# Substitutions in a nanobody against a putative bacterial endonuclease

The target was a putative endonuclease from bacteria, possibly a single domain of it.

Target sequence: MKTSYVYILTNKYRTTFYIGITSELTKRIAEHQLGKGSLFTAKYNLKYLIYYEEFLDIQQAIKREKQLKSWKKDWKIDLVKKKNPELKTIELI

Starting nanobody, numbered sequentially rather than by an antibody scheme: QVQLVESGGRLVQTGGSLRLSCAASGDTFSDLDMGWFRQAPGKEREFVAAIMSGDGDTYYADSVAGRFTISRDNAKNTVALQMNSLKPEDTAIYYCAAEKERIRGGPKTYWGQGTQVTVSS

Computed backbone of the complex, before any changes:
């Protein structure tokens, strides 16, 4: 059974946030860290993972991704801070 | 599938202004990260500006910051590039680009055919 993930990347200064979706979180984050993740995110060093949610139902992941993309920046920050108050980078192995 | 059509490229004088437009069709426009790239003769294609899906954050290359403004109109499925204080070095073919994240297979990138901008001295 394949898991889907919705995740949030930020830059070094935690001033900009990118919402992504993937079935292979560790691989996708590694691509972003190597500057190979996206035509646009690589340009602005949006490569630090600070939050993710796991889904067994792909349609629920898609719905959540669209919801988070529609949120104001402050709402995204508030969500992340509930589990990661200092917006620290999450390291995956 | 996404199709992108640029328009508005033409000859303008140094110091002039020009507005490029890019019409997108074939997918949900609000899900697309959008941007502009340009390629001058004999040079590699370079980033100009981007406007992200969602909250609409914008980014600019250093060479155009303060002179160019990118915007999007989700009701019309268009992205625009307002170019002010044009210089001869802004002469290039300008390409609209779009990108959509996919759950499998990574991001999908779409390109327009380009529109020529020429800035005379």
């Amino acid at each position: 059974m394949k898991t889907s993930y919705v995740y949030i990347l930020t830059n070094k200064y935690r001033t900009t946030f990118y919402i992504g979706i993937t079935s292979e979180l560790t691989k996708r984050i590694a691509e972003h860290q190597l500057g190979k993740g996206s035509l646009f995110t690589a340009k602005y060093n949006l490569k630090y993972l600070i939050y993710y949610e796991e889904f067994l139902d792909i349609q629920q992941a898609i719905k959540r991704e669209k919801q988070l993309k529609s949120w104001k920046k402050d709402w995204k920050i508030d969500l992340v801070k509930k589990k990661n108050p200092e917006l620290k980078t999450i390291e995956l192995i | 599938q996404v199709q992108l059509v640029e328009s508005g490229g033409r000859l303008v004088q140094t110091g002039g202004s020009l507005r490029l437009s890019c019409a997108a069709s074939g997918d949900t426009f609000s899900d697309l990260d959008m941007g502009w790239f340009r390629q001058a003769p004999g040079k590699e294609r370079e980033f100009v500006a981007a406007i992200m899906s969602g909250d609409g954050d914008t980014y600019y290359a250093d060479s155009v910051a303060g002179r160019f403004t990118i915007s999007r109109d989700n009701a019309k499925n268009t992205v625009a590039l307002q170019m002010n204080s044009l210089k001869p070095e802004d002469t290039a073919i300008y390409y609209c680009a779009a990108e959509k994240e996919r759950i499998r297979g990574g991001p999908k990138t779409y390109w327009g055919q380009g529109t020529q901008v020429t800035v005379s001295s």

All structures and binding effects here were computed, and only experiments could confirm them.

## Step 1: Asp33 to Tyr, Asp55 to Asn

The binder's Asp33 (CDR1) lay against target Phe40, and Asp55 (CDR2) formed a salt bridge with target Lys76. With Tyr33 and Asn55, the variant was predicted to bind about as well as the starting design, which remained the running best. Tyr33 additionally reached target Tyr18, Ile19 and Lys69, while Asn55 traded its salt bridge for a hydrogen bond to the target's Trp71 backbone. Binder Met52 lost target Phe40, so gains and losses may have cancelled.

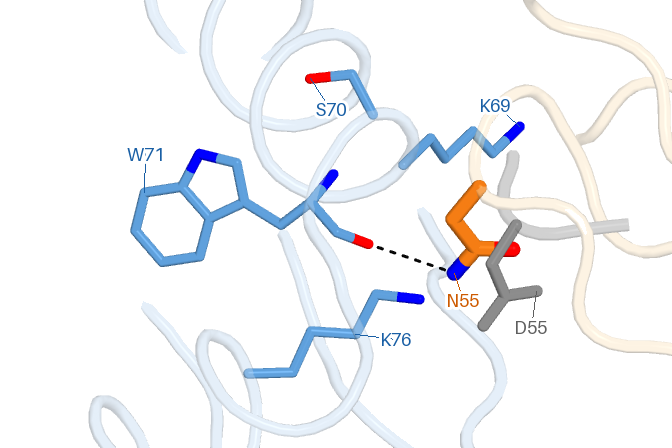
Asp55 to Asn near target Lys69, Ser70, Trp71 and Lys76, with the old side chain gray, the new one orange and target residues blue. The close-ups each come from a single predicted structure, whose polar contacts are dashed; the text goes by what most predictions agree on, which may be fewer bonds.

## Step 2: Arg102 to Lys, Ile103 to Lys

In CDR3, Arg102 grazed target Ile21, while Ile103 nestled among target Ile21, Thr22, Ser23, Ile58 and Ile62. Per the model, the two lysines probably impaired recognition severely. No reliable binding arrangement emerged. Placing a charge among those isoleucines was a plausible cause, though it was not tested alone.

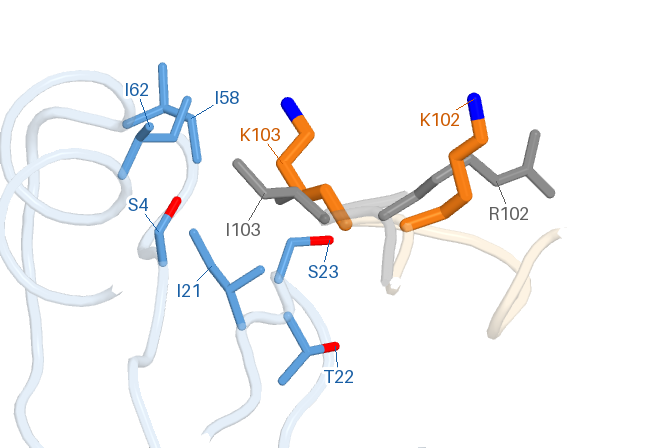
Ile103 to Lys and Arg102 to Lys near target Ile21, Ser23, Ile58 and Ile62.

## Step 3: Asp31 to Pro, Ala97 to Phe

Asp31 (CDR1) paired with target Lys66, and Ala97 (CDR3) skimmed target Leu39 and Phe40. In predicted binding, Pro31 with Phe97 was a step backward from the running best. Pro31 made no lasting contact. Phe97 met target Leu39, but binder Phe37 lost both Leu39 and Phe40, suggesting crowding on top of the missing salt bridge.

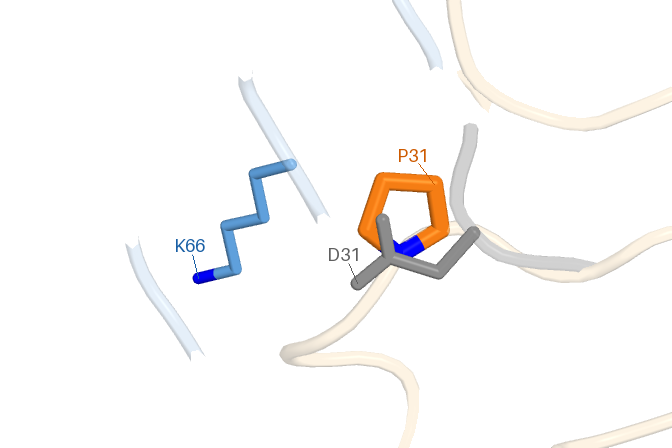
Asp31 to Pro beside target Lys66.

## Step 4: Asp55 to Asn, Ile103 to Val, Arg104 to His

Asp55 paired with target Lys76, Ile103 occupied the isoleucine patch beside target Ser23, and Arg104 (CDR3) sat near the like-charged target Lys2. With Asn55, Val103 and His104, engagement was expected to be enhanced, and this became the running best.

Asn55 hydrogen-bonded to the target backbone at Lys69 and Trp71. Val103 kept target Ile21, Ile58 and the backbone bonds to Ser23. His104 rested against target Lys2 and hydrogen-bonded to Ser23. A mostly neutral histidine plausibly relieved charge repulsion, but the three substitutions shared the credit.

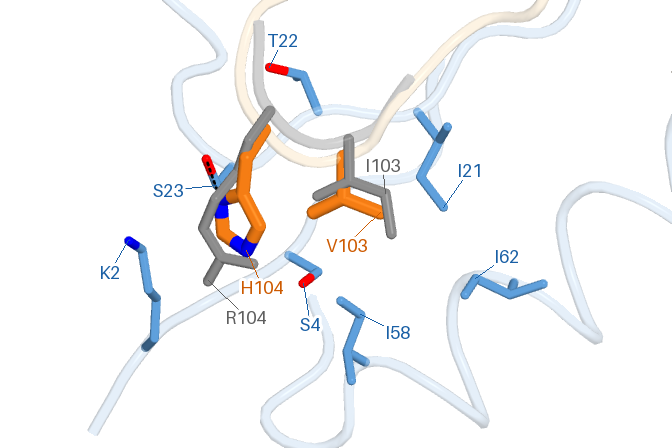
Ile103 to Val and Arg104 to His near target Lys2, Ile21, Ser23 and Ile58.

## Step 5: Asp31 to Ala, Arg102 to Ser

Asp31 still paired with target Lys66, and Arg102 brushed target Ile21 and Thr22. According to the prediction, the Ala31 and Ser102 variant bound worse than the running best. Both new residues made only glancing contacts, leaving the lost salt bridge as the most visible explanation.

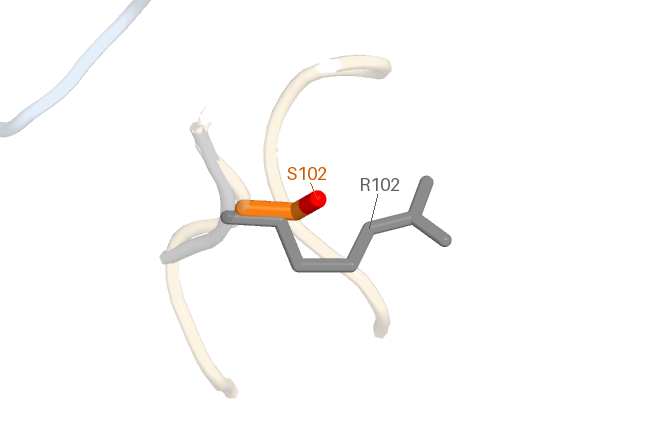
Arg102 to Ser, with no target residue close enough to be drawn.

## Step 6: Glu99 to Tyr, Glu101 to Val

In CDR3, Glu99 hydrogen-bonded to target Ser38 and the Leu39 backbone, while Glu101 bonded to target Tyr7 and paired with Arg28. The variant with Tyr99 and Val101 was modelled as a far weaker binder, and it could not be placed reliably on the target. Removing both carboxylates probably dismantled a central polar anchor.

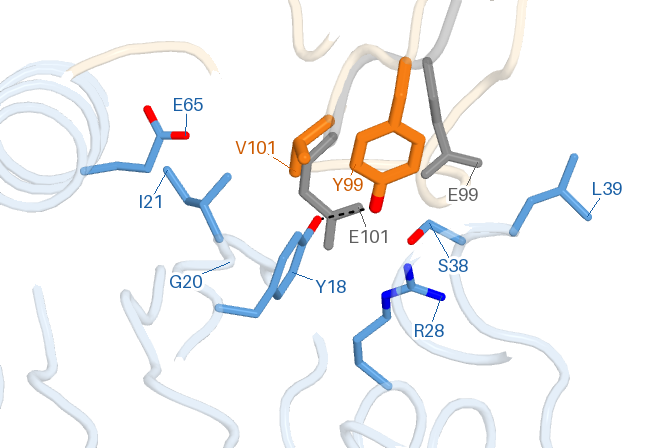
Glu99 to Tyr and Glu101 to Val near target Tyr18, Arg28, Ser38 and Leu39.

## Step 7: Asp33 to His, Arg102 to Asn, Thr109 to Ser

Asp33 contacted target Phe40, Arg102 grazed target Ile21 and Thr22, and Thr109 (CDR3) skimmed target Leu39. Per the model, His33, Asn102 and Ser109 together probably impaired recognition. His33 kept target Phe40 and Ser109 moved against Leu39, while binder Glu101 switched its hydrogen bond from target Tyr7 to Tyr18. These shifts offered no clear cause.

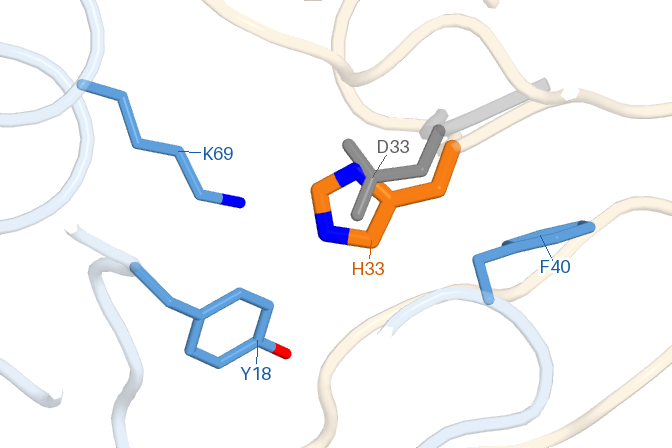
Asp33 to His near target Tyr18, Phe40 and Lys69.

## Step 8: Gly35 to Ser, Thr109 to Asn

Gly35 (CDR1) and Thr109 lay at the fringes of target Phe40 and Leu39, respectively. In predicted binding, Ser35 with Asn109 was a large improvement, and the variant became the running best.

Neither new residue made substantial contact. Elsewhere, binder Glu101 gained target Tyr18, and target Phe40 exchanged binder Asp33, Phe37 and Ala50 for Tyr59. The benefit may have come indirectly through loop shape, but the contacts did not account for its size.

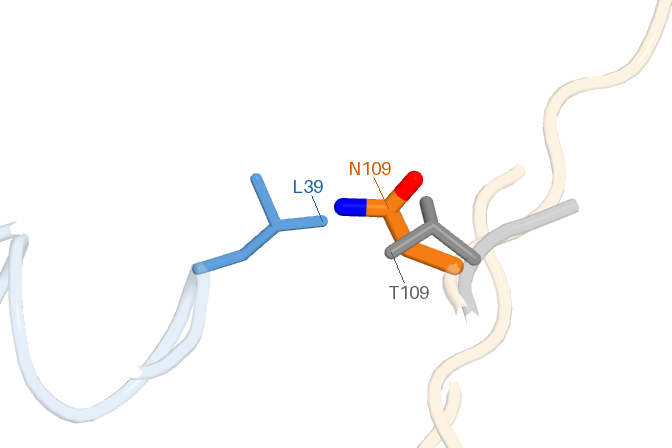
Thr109 to Asn beside target Leu39.

## Step 9: Ser30 to Glu, Ser35 to Ile

Neither CDR1 serine had a persistent target contact. With Glu30 and Ile35, engagement was expected to be enhanced, and both were carried into the new running best. Ile35 reached target Leu39, binder Ala50 regained target Phe40, and Glu30 had no steady partner. Better nonpolar cover of this helical patch was the likelier reason, although Ile35 was not tested alone.

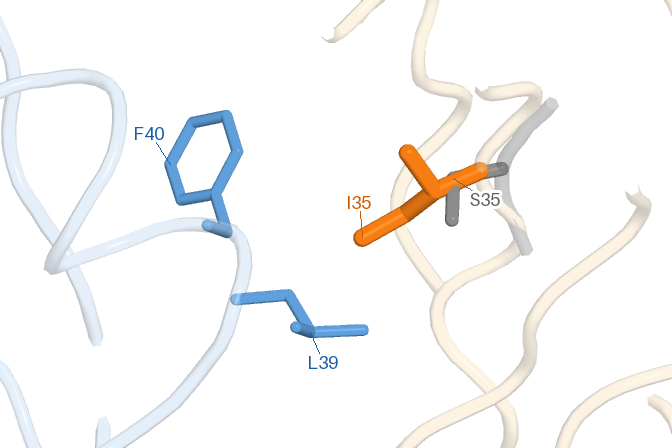
Ser35 to Ile near target Leu39 and Phe40.

## Step 10: Asp31 to Trp, Asp33 to Ser, Val103 to Phe

Asp31 paired with target Lys66, Asp33 grazed target Tyr18, and Val103 sat against target Ile21, Ser23 and Ile58. According to the prediction, the Trp31, Ser33 and Phe103 variant bound far worse than the running best. Trp31 met target Lys66 without a salt bridge, and Ser33 fell out of contact. Phe103 spread toward target Ser4 but lost a hydrogen bond to Ser23. Binder Ala50, Met52 and Glu99 also lost contacts, suggesting that added bulk had shifted the fit.

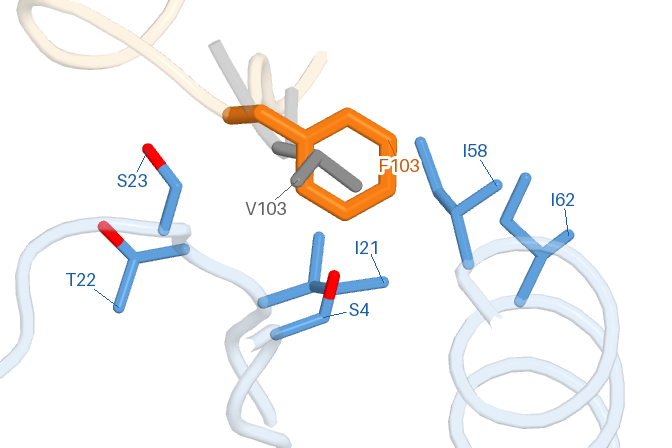
Val103 to Phe among target Ser4, Ile21, Ser23 and Ile58.

## Step 11: Ala50 to Val, Tyr59 to Phe

In CDR2, Ala50 touched target Phe40, and Tyr59 spanned target Thr16, Phe40 and Tyr44. The variant with Val50 and Phe59 was modelled as about equally effective, and the running best stood. Both residues kept the same partners, suggesting that the ring at 59 mattered more than its hydroxyl.

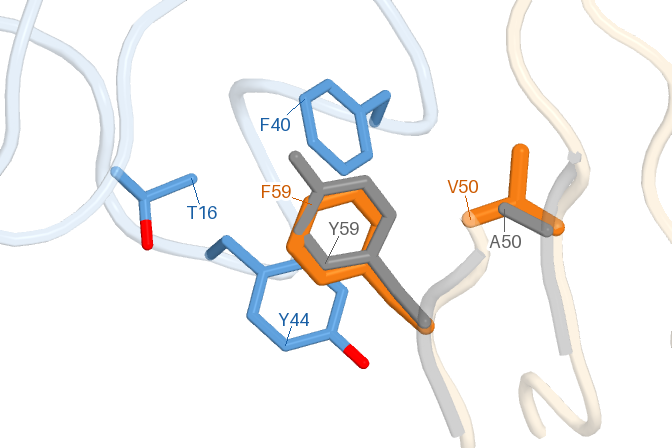
Tyr59 to Phe and Ala50 to Val near target Thr16, Phe40 and Tyr44.

## Step 12: Ser53 to Asp, Tyr59 to Met, Asn109 to Thr

Ser53 (CDR2) brushed target Lys69, Tyr59 spanned target Thr16, Phe40 and Tyr44, and Asn109 skimmed target Leu39. Per the model, Asp53, Met59 and Thr109 probably impaired recognition greatly. Asp53 gained a salt bridge to target Lys69, but Met59 lost Thr16, and binder Glu101 lost target Tyr18. Losing the ring or undoing part of step 8 could each have outweighed the new charge pair.

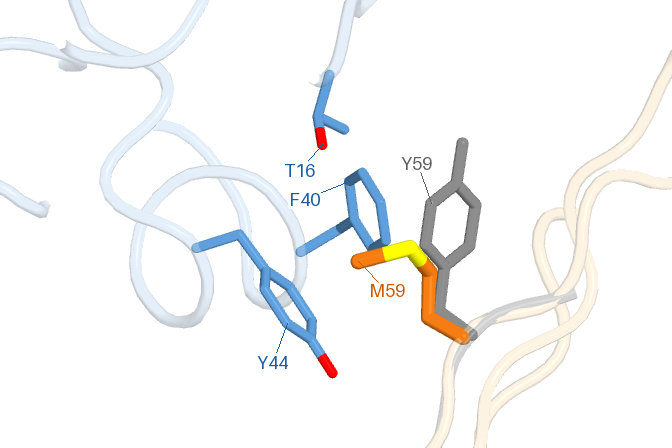
Tyr59 to Met near target Thr16, Phe40 and Tyr44.

## Step 13: Met52 to Ser, Val103 to Tyr

Met52 (CDR2) lay across target Tyr18 and Phe40, and Val103 against target Ile21, Ser23 and Ile58. In predicted binding, Ser52 with Tyr103 was a large step backward. Ser52 reached neither ring, while Tyr103 hydrogen-bonded to target Ser4 but left Ile21. Both substitutions gave up nonpolar contacts, which probably cost more than the new bond returned.

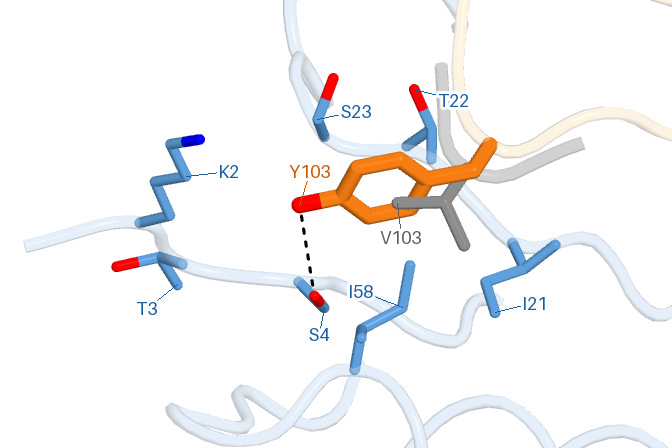
Val103 to Tyr near target Ser4, Ile21, Ser23 and Ile58.

## Step 14: Glu30 to Ser, Met52 to Ser

Glu30 had no regular partner, whereas Met52 bridged target Tyr18 and Phe40. With serine at both positions, engagement was expected to be greatly impaired. Neither serine held the target, and binder Ala50, Glu99 and Glu101 each lost a contact. Together with step 13, this pointed to the methionine as important, without isolating it.

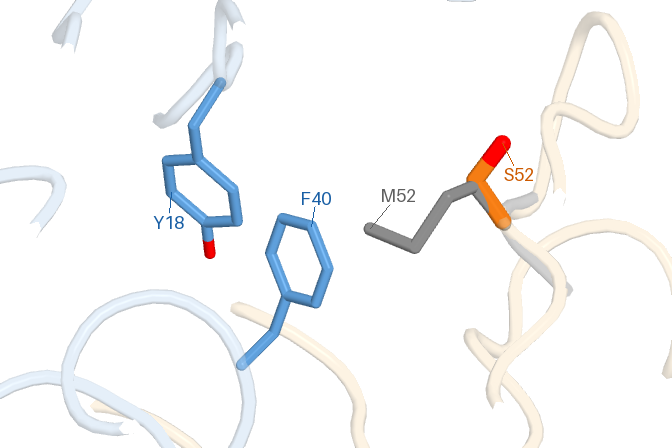
Met52 to Ser near target Tyr18 and Phe40.

## Step 15: Glu101 to Leu, Lys108 to Gln

Glu101 hydrogen-bonded to target Tyr7 and Tyr18 and paired with Arg28, while Lys108 (CDR3) had no stable contact. According to the prediction, the Leu101 and Gln108 variant bound worse than the running best. Leu101 touched only target Ile21, and Gln108 stayed clear. A hydrocarbon side chain apparently could not replace a carboxylate among two hydroxyls and a positive charge.

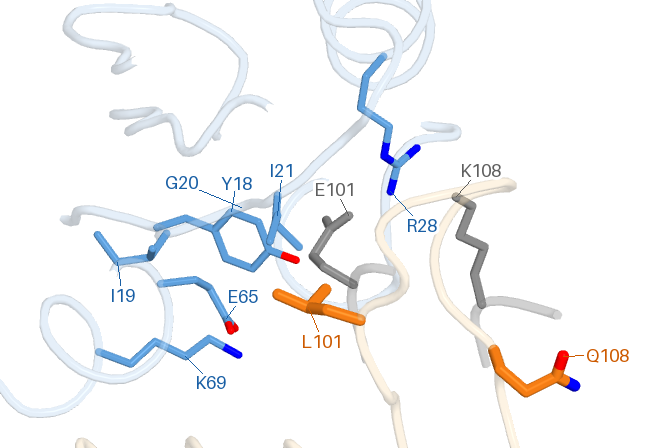
Glu101 to Leu and Lys108 to Gln, with target Tyr18, Ile21 and Arg28.

## Step 16: Ser53 to Arg, Arg102 to Tyr

Ser53 grazed target Lys69, and Arg102 grazed target Ile21 and Thr22. The variant with Arg53 and Tyr102 was modelled as a weaker binder. Arg53 paired with target Glu65 but also approached the positive Lys69, which may have offset that gain. Tyr102 stayed peripheral, and binder Glu101 slipped away from target Tyr18 and Gly20.

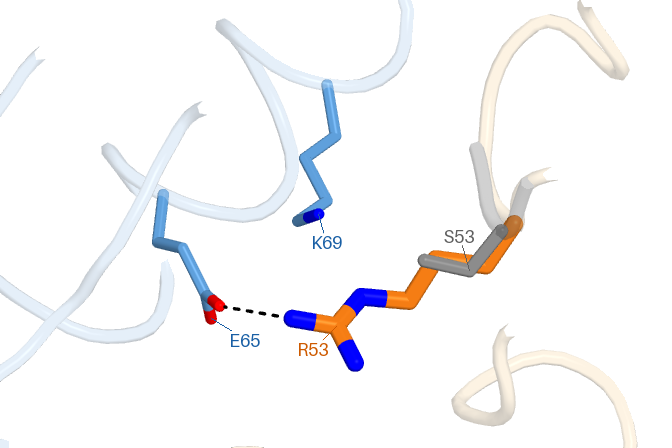
Ser53 to Arg near target Glu65 and Lys69.

## Step 17: Tyr59 to Trp, Glu99 to Tyr

Tyr59 covered target Thr16, Phe40 and Tyr44, and Glu99 hydrogen-bonded to the target backbone at Leu39 and Phe40. Per the model, Trp59 with Tyr99 probably impaired recognition severely. Trp59 kept all three partners, whereas Tyr99 bonded to target Tyr18 and Arg28 instead of the backbone. Loss of that backbone grip was the more apparent cause.

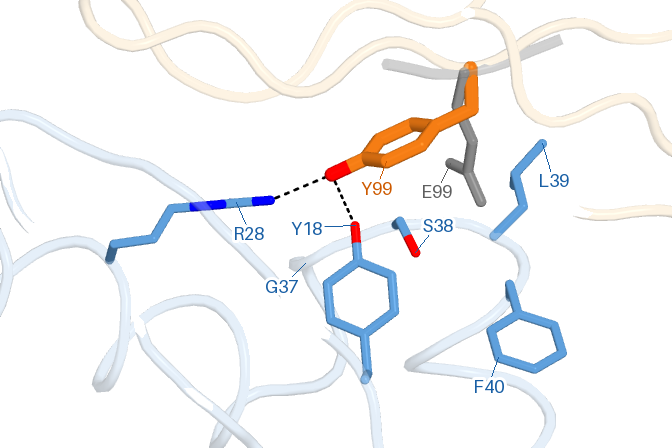
Glu99 to Tyr near target Tyr18, Arg28, Leu39 and Phe40.

## Step 18: Asp31 to Glu, Tyr59 to Asn

Asp31 paired with target Lys66, and Tyr59 lay against target Thr16, Phe40 and Tyr44. In predicted binding, Glu31 with Asn59 fell far behind the running best. Glu31 preserved the salt bridge, while Asn59 lost target Thr16. A small polar side chain probably covered this aromatic surface poorly.

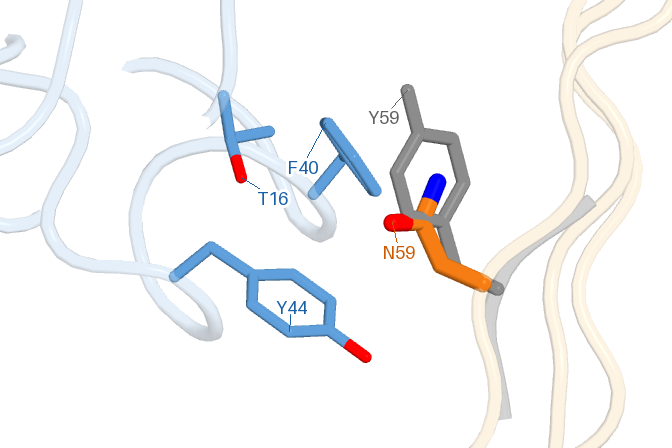
Tyr59 to Asn near target Thr16, Phe40 and Tyr44.

## Step 19: Tyr59 to Phe, Glu99 to Gln

Tyr59 met target Thr16, Phe40 and Tyr44, while Glu99 rested against target Ser38 and Leu39 and bonded to the Leu39 and Phe40 backbone. With Phe59 and Gln99, engagement was expected to be impaired. Phe59 kept its partners, and Gln99 kept the hydrogen bonds but lost the close packing. Since Phe59 had been tolerated in step 11, suspicion fell on Gln99, as a neutral amide generally accepts backbone hydrogen bonds less strongly than a carboxylate.

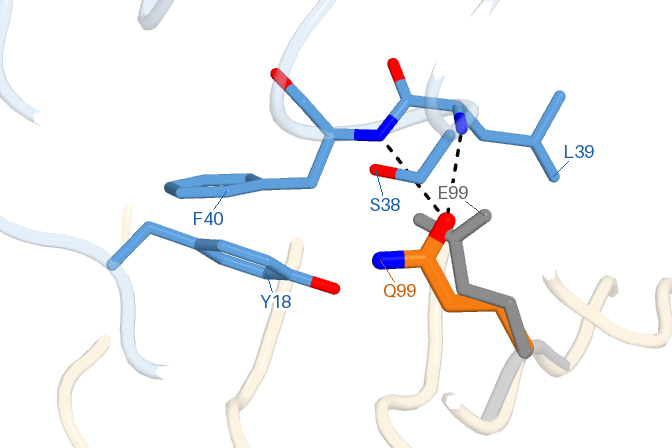
Glu99 to Gln near target Ser38, Leu39 and Phe40.

## The overall best design

The best design came from step 9 and was predicted to bind far better than the start, with a confidently modelled interface. It carried Ser30 to Glu, Gly35 to Ile, Asp55 to Asn, Ile103 to Val, Arg104 to His and Thr109 to Asn.

Final sequence: QVQLVESGGRLVQTGGSLRLSCAASGDTFEDLDMIWFRQAPGKEREFVAAIMSGNGDTYYADSVAGRFTISRDNAKNTVALQMNSLKPEDTAIYYCAAEKERVHGGPKNYWGQGTQVTVSS

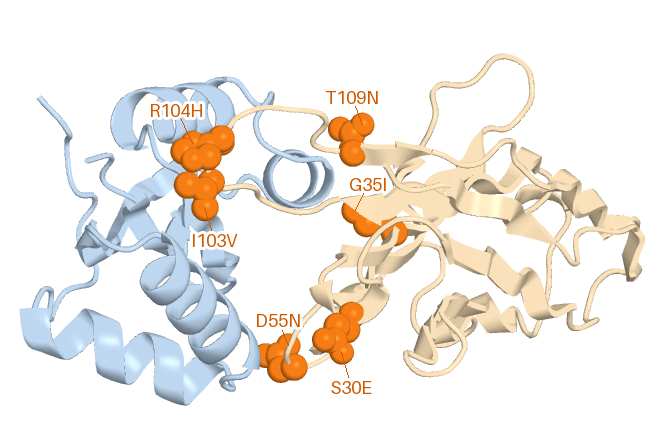
The whole final complex, with the target pale blue, the binder pale orange and side chains that differ from the start as orange spheres.

## What this target wants from a binder

The predictions favored nonpolar cover for target Leu39, Phe40 and Tyr44, supplied by binder Ile35, Ala50, Met52 and an aromatic ring at 59, along with framework Phe37, Phe47 and Trp111. They also favored three acidic binder residues: Asp31 for target Lys66, Glu99 for the target backbone at Leu39 and Phe40, and Glu101 for target Tyr7, Tyr18 and Arg28.

Near target Ser23, they preferred a compact aliphatic residue at binder position 103, with histidine rather than arginine at 104 beside target Lys2. Binder Asn55 suited the target backbone around Trp71, and Asn109 accompanied the largest gain for unclear reasons.

Variants with lysine or an aromatic at 103, serine at 52, no ring at 59, or any of the three acids neutralized were all predicted to bind worse. So was every variant that replaced Arg102, despite its slight contact. Because substitutions always came in groups, these preferences remained inferences, best supported where they recurred.